Mutating a nanobody against a DUF6894 domain-containing protein

Target, the DUF6894 domain-containing protein from Hyphomicrobiales: MPRYFFATRVGADLLPDPEGRTLRDADEAWEVARNLIREVLRESGPTSRLLSAILEVTDEAGEIVFEFPFSEAVVPPGEPGGTLH

Starting nanobody, numbered sequentially along its chain: QVQLQESGGGLVQAGGSLRLSCTTSGFSSLLFLSSWFRQAPGEEREFVGAINAIDGSTDYADSVKGRFTISRDNAKNTFYLQMNSLKTEDTAVYYCAKTSLLDIPTSPSEYKYWGQGTQVTVSS

Here is the predicted structure of the unmutated complex.
Amino acid sequence: MPRYFFATRVGADLLPDPEGRTLRDADEAWEVARNLIREVLRESGPTSRLLSAILEVTDEAGEIVFEFPFSEAVVPPGEPGGTLH
Amino acid sequence: QVQLQESGGGLVQAGGSLRLSCTTSGFSSLLFLSSWFRQAPGEEREFVGAINAIDGSTDYADSVKGRFTISRDNAKNTFYLQMNSLKTEDTAVYYCAKTSLLDIPTSPSEYKYWGQGTQVTVSS
């Protein structure tokens, strides 16, 4: 099973994920990324600084698999539980 | 599950130095604030200082400013407390803590994850 690394970028600064997580595939990594961001936004609130952050997901070779802007994990106000995968 | 482990505590003479480490294991990539607290016998847990792991900014309690320094090594999921010019008043159990906030809070209730504590004893 491949290993994925979930780093957080805020502006020019990067908090790396040195441990990573072994997951089934990139689709599972995407689900994990979304859920992690939503948990942080729920606990810390969607402040402007957090909403400008990006989760950069890389593989063991260091290649970017995808980027997930924190703002894209926010559920829009007034929509009933709607979420796109 | 996220676990924090302190190390480096011990007995040291007043005026001496000691370096504490806190290593995070488990999934920790979104825990942006890293803090040290301490608790002396019969007292409440007291803020010592903190570092934002992303930008490296720090804040310290007035009682330790100029003597204590917090640093991080993000590649090792580790942050440190360098304690210099130690006083007998610094004797306490030292705890590391982490949370997902970006602005440094000084209240223990704002920190989600805690280590088990390491004893620091400063003898005169």

Every structure and outcome here was predicted by computation, and none was measured.

1. In the G26→E + N52→Y variant, predicted recognition of the target was poorer than in the parent, meaning the best design so far. In CDR1, the binder's G26 had made a backbone hydrogen bond to target E19, which glutamate traded for a salt bridge with target R21. In CDR2, N52 had grazed target R49, and tyrosine found no steady partner. Either mutation could have been responsible, and neither was kept.

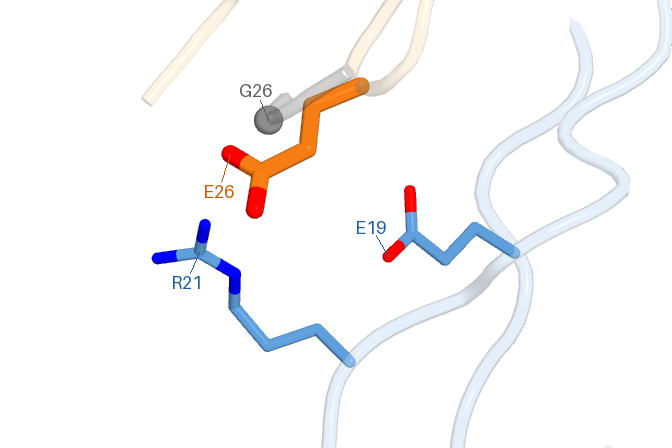
G26→E beside target E19 and R21, with the old side chain in gray, the new one in orange and target residues in blue. The close-ups each come from a single predicted structure, whose polar contacts are dashed; the text follows the consensus of the predictions, so the two can differ.

2. Per the model, binding after S100→T + L101→Y moved neither clearly up nor down. These CDR3 positions faced a target helix. Threonine, like serine, lay against target V40 and hydrogen-bonded to S44, while tyrosine rested on target S44 as leucine had. The larger side chains reached no new partners, and the parent was retained.

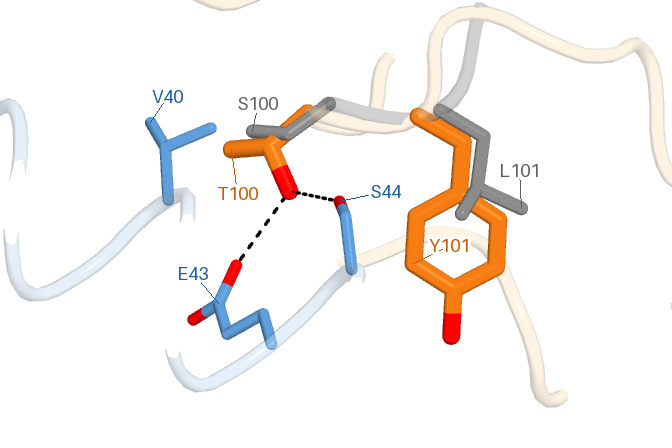
S100→T + L101→Y with target V40, E43 and S44.

3. The predicted affinity of the S29→A variant came out ahead of the parent's. This CDR1 serine had hydrogen-bonded to the backbone of target F6 and leaned on D17, whereas alanine only brushed F6. Binder L30 gained contact with target I37, and binder S100 lost its hydrogen bond to target S44. A smaller, nonpolar residue may have let the neighbouring leucine settle further into its hydrophobic site. S29→A was carried forward.

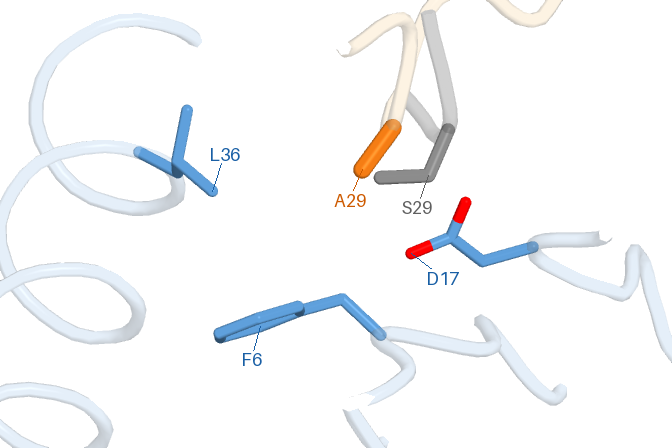
S29→A with target F6, D17 and L36.

4. A53→S left the computed affinity essentially unaltered. Alanine and serine at this CDR2 position both only skimmed target L15. An added hydroxyl offers little to a leucine side chain, which may be why it made no clear difference. The parent kept its alanine.

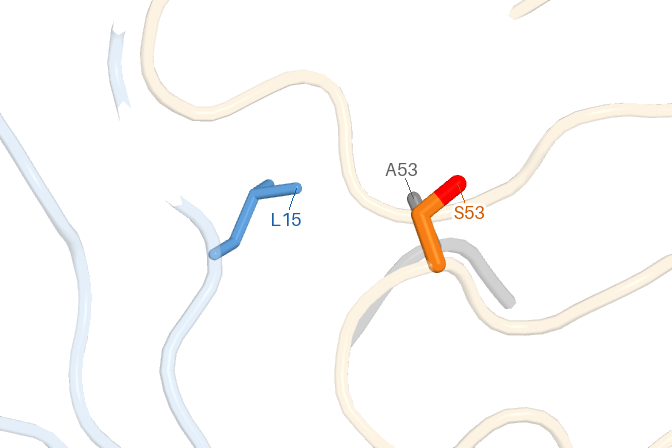
A53→S next to target L15.

5. G26→F + I54→R yielded a binder predicted to grip the target far less firmly than the parent. The variant could not be placed reliably, so its contacts were unknown. In the parent, G26 had bonded to target E19, and I54 in CDR2 had covered target V10, D13 and L15. Arginine may have suited that partly hydrophobic surface badly, or phenylalanine may have distorted CDR1. Both were discarded.

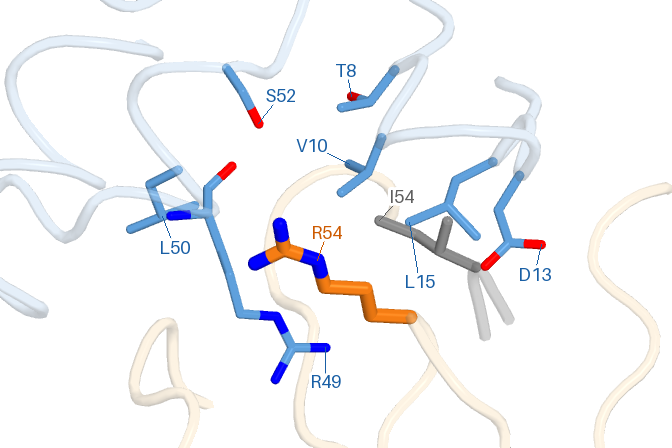
I54→R among target residues including V10, D13, L15 and R49.

6. In the F27→L variant, modelled recognition was poorer than in the parent. The CDR1 ring had spanned target F6, G20, R21 and L36, of which leucine reached only R21 and L36. Elsewhere, binder L30 gained target T8, but binder F32 lost target F70, and binder L102 lost a backbone hydrogen bond to target R49. Leucine probably gave up packing without offering another kind of interaction in return, and F27 stayed.

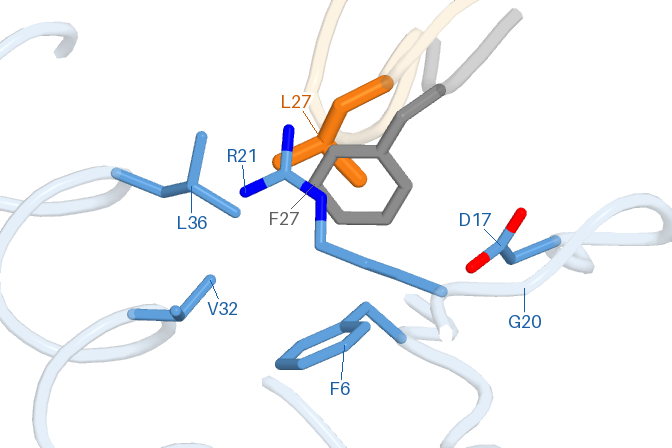
F27→L among target residues including F6, G20, R21 and L36.

7. Per the model, binding after F32→M moved downward. Phenylalanine at this CDR1 position had pressed against target T8, L15 and F70, while methionine made only glancing contact with T8, L15 and V40. Binder L30 picked up target T8 and L55, but the bond from binder L102 to target R49 disappeared. A slim, flexible chain apparently filled this space less well than a rigid ring, so F32 remained.

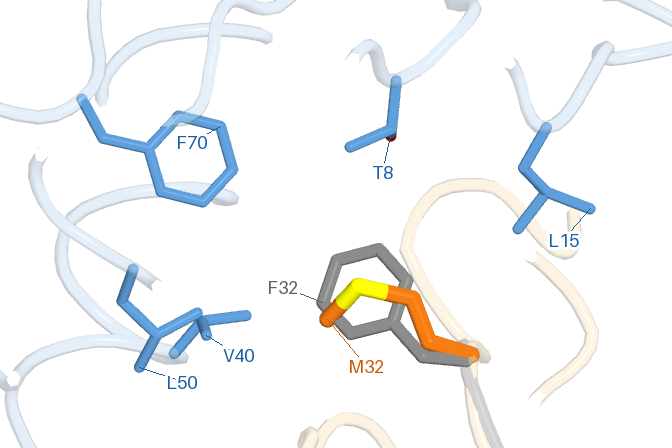
F32→M with target T8, L15, V40, L50 and F70.

8. The computed affinity of the A53→L + L102→Y variant, set against the parent, came out ahead. Leucine turned alanine's marginal contact with target L15 into proper packing. In CDR3, tyrosine still lay against target R49 and L50, although R49 lost both the backbone hydrogen bond from this position and a salt bridge with binder D103. Binder L30 gained target L55, and binder S100 hydrogen-bonded to target E43. Greater nonpolar burial plausibly outweighed the losses, but neither mutation could be credited alone. Both were carried forward.

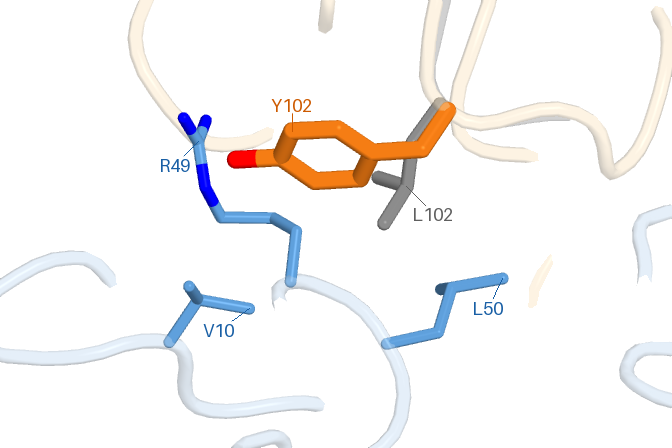
L102→Y with target V10, R49 and L50.

9. G26→E + L30→F yielded a binder expected to hold the target far less firmly than the parent. Glutamate lost glycine's backbone hydrogen bond to target E19. Phenylalanine met the same hydrophobic target residues as leucine had, namely L36, I37, V40, L55 and F70, and further contacts appeared elsewhere. The contacts therefore did not explain so large a drop, although crowding by the ring or strain at position 26 was possible. Neither mutation was kept.

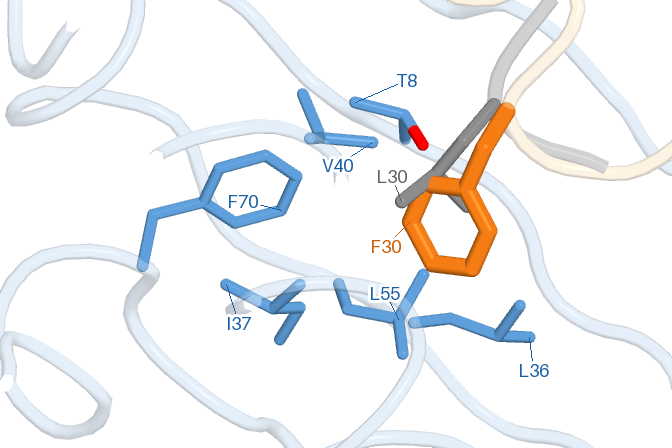
L30→F with target T8, L36, I37, V40, L55 and F70.

10. In the G26→L variant, predicted recognition was poorer than in the parent. The backbone hydrogen bond to target E19 gave way to a faint touch, and binder L30 lost target F70. This single mutation isolated the cost of replacing G26. Glycine can adopt backbone angles that are unfavorable for other residues, and the loop may have needed that freedom to reach target E19. Glycine was retained.

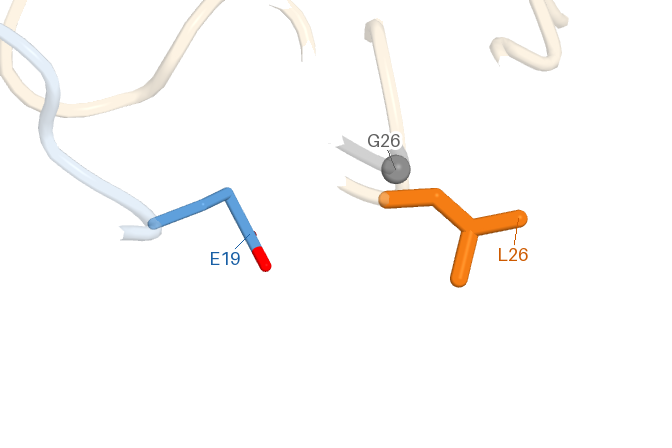
G26→L next to target E19.

11. Modelled binding after F27→P + A29→Y moved sharply downward. Proline held none of phenylalanine's contacts. Tyrosine, replacing an alanine that had scarcely met the target, took over target F6, R21 and L36, while binder L30 lost target L55. Supplying a ring from another position thus did not rescue the pair, perhaps because proline's restricted backbone or tyrosine's bulk reshaped CDR1. The parent stood.

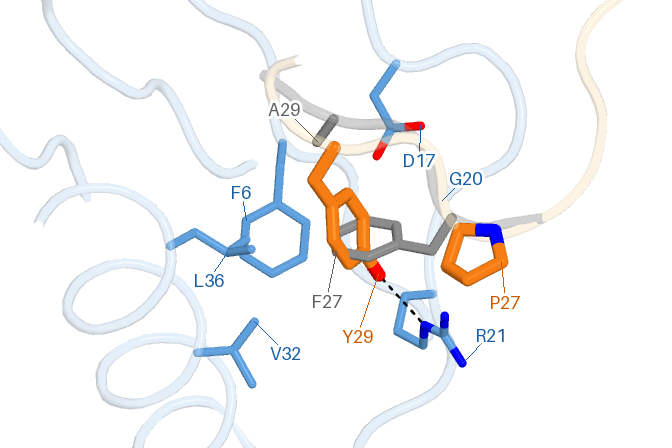
F27→P + A29→Y among target residues including F6, R21 and L36.

12. The predicted affinity of the G26→S + Y102→T variant came out far behind the parent's. No trustworthy arrangement of the complex emerged, so only the old contacts could be examined. Serine put the backbone bond to target E19 at risk, and the short, branched threonine probably could not cover target R49 and L50 as tyrosine had. Their effects could not be separated, and both were dropped.

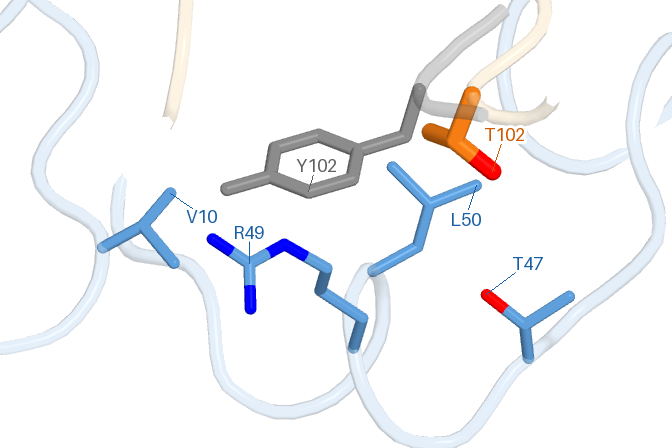
Y102→T with target V10, T47, R49 and L50.

13. S100→N improved the computed affinity. Serine's hydrogen bond to target E43 was replaced by asparagine packing against target V40. Binder F32 also gained target V40, binder L101 gained target E43, and binder K112 formed a salt bridge with target E39. The neutral amide may have helped by seating CDR3 better along the whole helix, beyond its own contact. S100→N was carried forward.

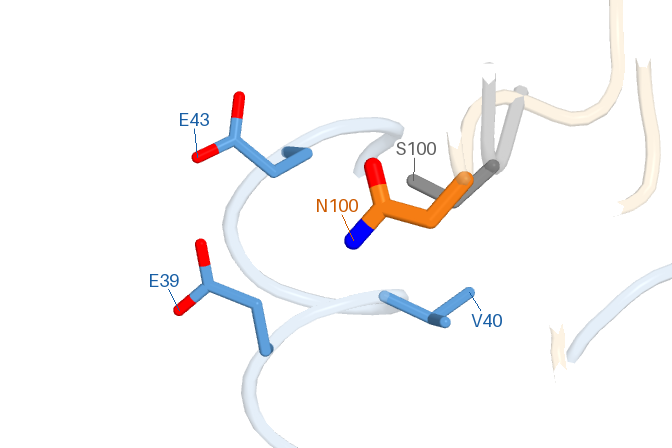
S100→N with target E39, V40 and E43.

14. N100→D yielded a binder predicted to grip the target less firmly than its new parent. Aspartate preserved the contact with target V40 but brought a negative charge close to target E39 and E43. Binder F27 also lost target V32. Because asparagine and aspartate are nearly the same shape, charge repulsion was the likeliest explanation. N100 stayed.

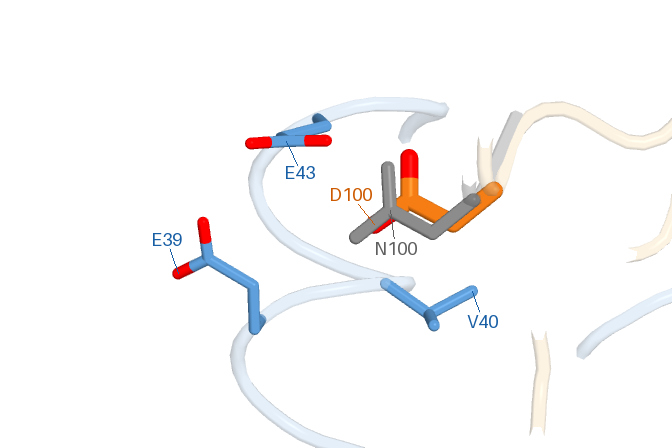
N100→D with target E39, V40 and E43.

15. In the G26→Y + L101→V variant, computed recognition fell below the parent's. Once again, replacing glycine removed the backbone hydrogen bond to target E19. Leucine had rested on target E43 and S44, which the shorter valine hardly reached. Either loss could have contributed, and neither mutation was adopted.

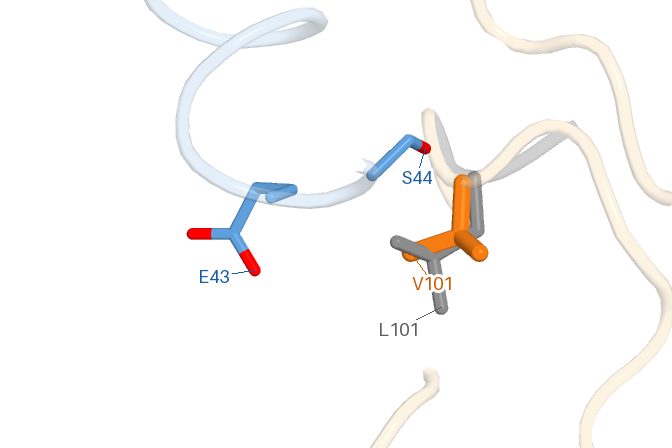
L101→V with target E43 and S44.

16. Per the model, binding after F32→W + I54→R fell steeply, and the variant had no dependable placement on the target. Binder F32 had fitted among target T8, L15, V40 and F70, and binder I54 against target V10, D13 and L15. Tryptophan may have been too large, or arginine's charge costly to bury. I54→R had now appeared in two large declines, but never alone, so its share remained uncertain. The parent was retained.

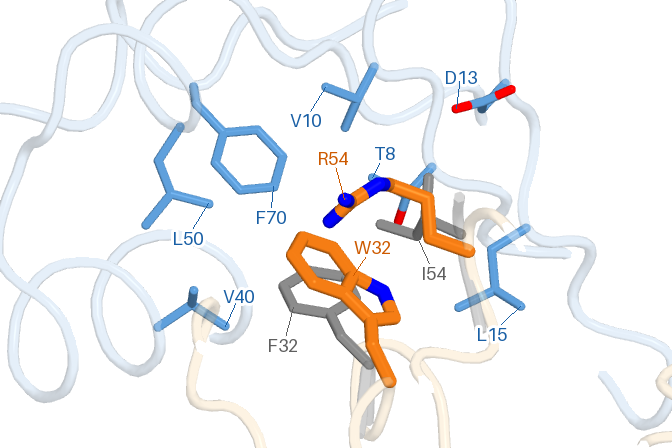
F32→W + I54→R among target residues including T8, V10, D13, L15, V40 and F70.

17. The modelled affinity of the D55→Y variant came out behind the parent's. This CDR2 aspartate had only lightly touched target D13 and R49, whereas tyrosine lay against both and against target V10, so the contacts alone did not explain the decline. D55 had formed a salt bridge with target R49 in the starting design, and some remaining attraction may have been worth more than the added packing. Aspartate was kept.

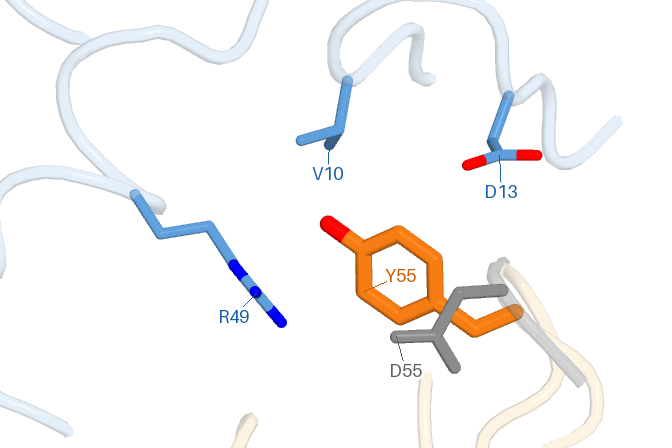
D55→Y with target V10, D13 and R49.

18. N100→H compromised the predicted affinity. Histidine still met target V40, but binder F32 lost its own contact with that valine, and binder K112 no longer packed against target E43. The bulkier ring may have displaced neighbours that asparagine accommodated. The mutation was discarded.

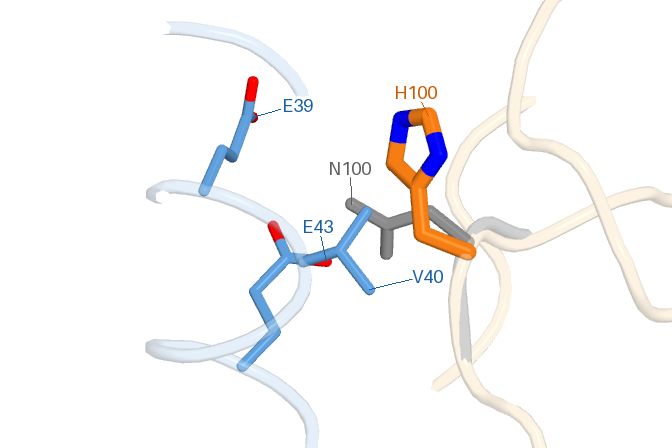
N100→H with target E39, V40 and E43.

19. F27→E yielded a binder expected to grip the target about as firmly as the parent. Glutamate gave up the ring's contacts with target F6, G20, V32 and L36, but stayed against target R21 and formed a salt bridge with it. Unlike leucine earlier, it apparently made up for lost packing with a complementary charge. With no clear gain, F27 was retained.

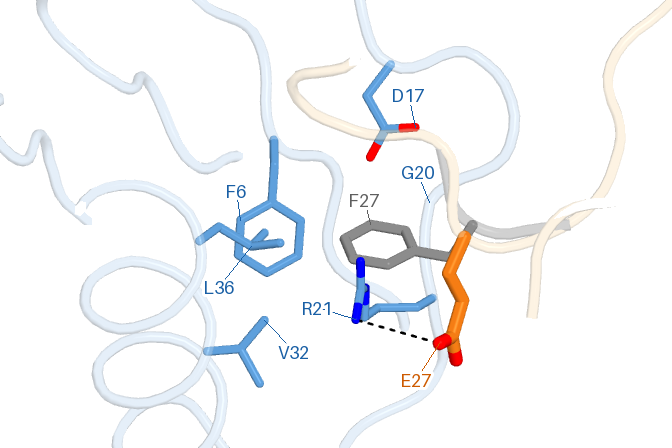
F27→E with target F6, D17, G20, R21, V32 and L36.

The best design overall was the variant from step 13, which carried S29→A + A53→L + S100→N + L102→Y. Its predicted binding was far better than that of the starting nanobody, and its interface was modelled with confidence.

Final nanobody: QVQLQESGGGLVQAGGSLRLSCTTSGFSALLFLSSWFRQAPGEEREFVGAINLIDGSTDYADSVKGRFTISRDNAKNTFYLQMNSLKTEDTAVYYCAKTNLYDIPTSPSEYKYWGQGTQVTVSS

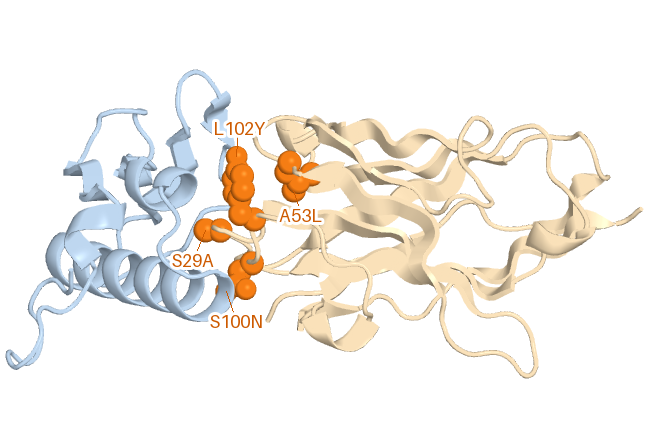
The whole final complex, with the target in pale blue, the binder in pale orange and side chains that differ from the start as orange spheres.

For this target, the predictions favored a hydrophobic centre supplied by CDR1, with binder L30 against target T8, L36, I37, V40 and L55, and the ring of binder F32 against target T8, L15, V40 and F70. Nearby, they favored glycine at 26 for the backbone bond to target E19, a small alanine at 29, and either phenylalanine or a glutamate paired with target R21 at 27. Aliphatic L53 and I54 in CDR2 covered the strand around target L15, while framework N74 and N77 rested on target L15, P16 and P18. In CDR3, the preferred set was a neutral asparagine at 100 on target V40, a side chain at 101 long enough to reach target E43 and S44, tyrosine at 102 on target R49 and L50, and positive K112 opposite target E39 and E43.

The predictions argued against replacing binder G26, substituting smaller nonpolar residues for the rings at 27 and 32, placing negative charge or histidine at 100, and exchanging D55 for tyrosine. Larger aromatics at 29, 30 or 32, proline at 27, arginine at 54 and threonine at 102 also warranted caution, although each fared badly only as part of a pair and was never tested alone.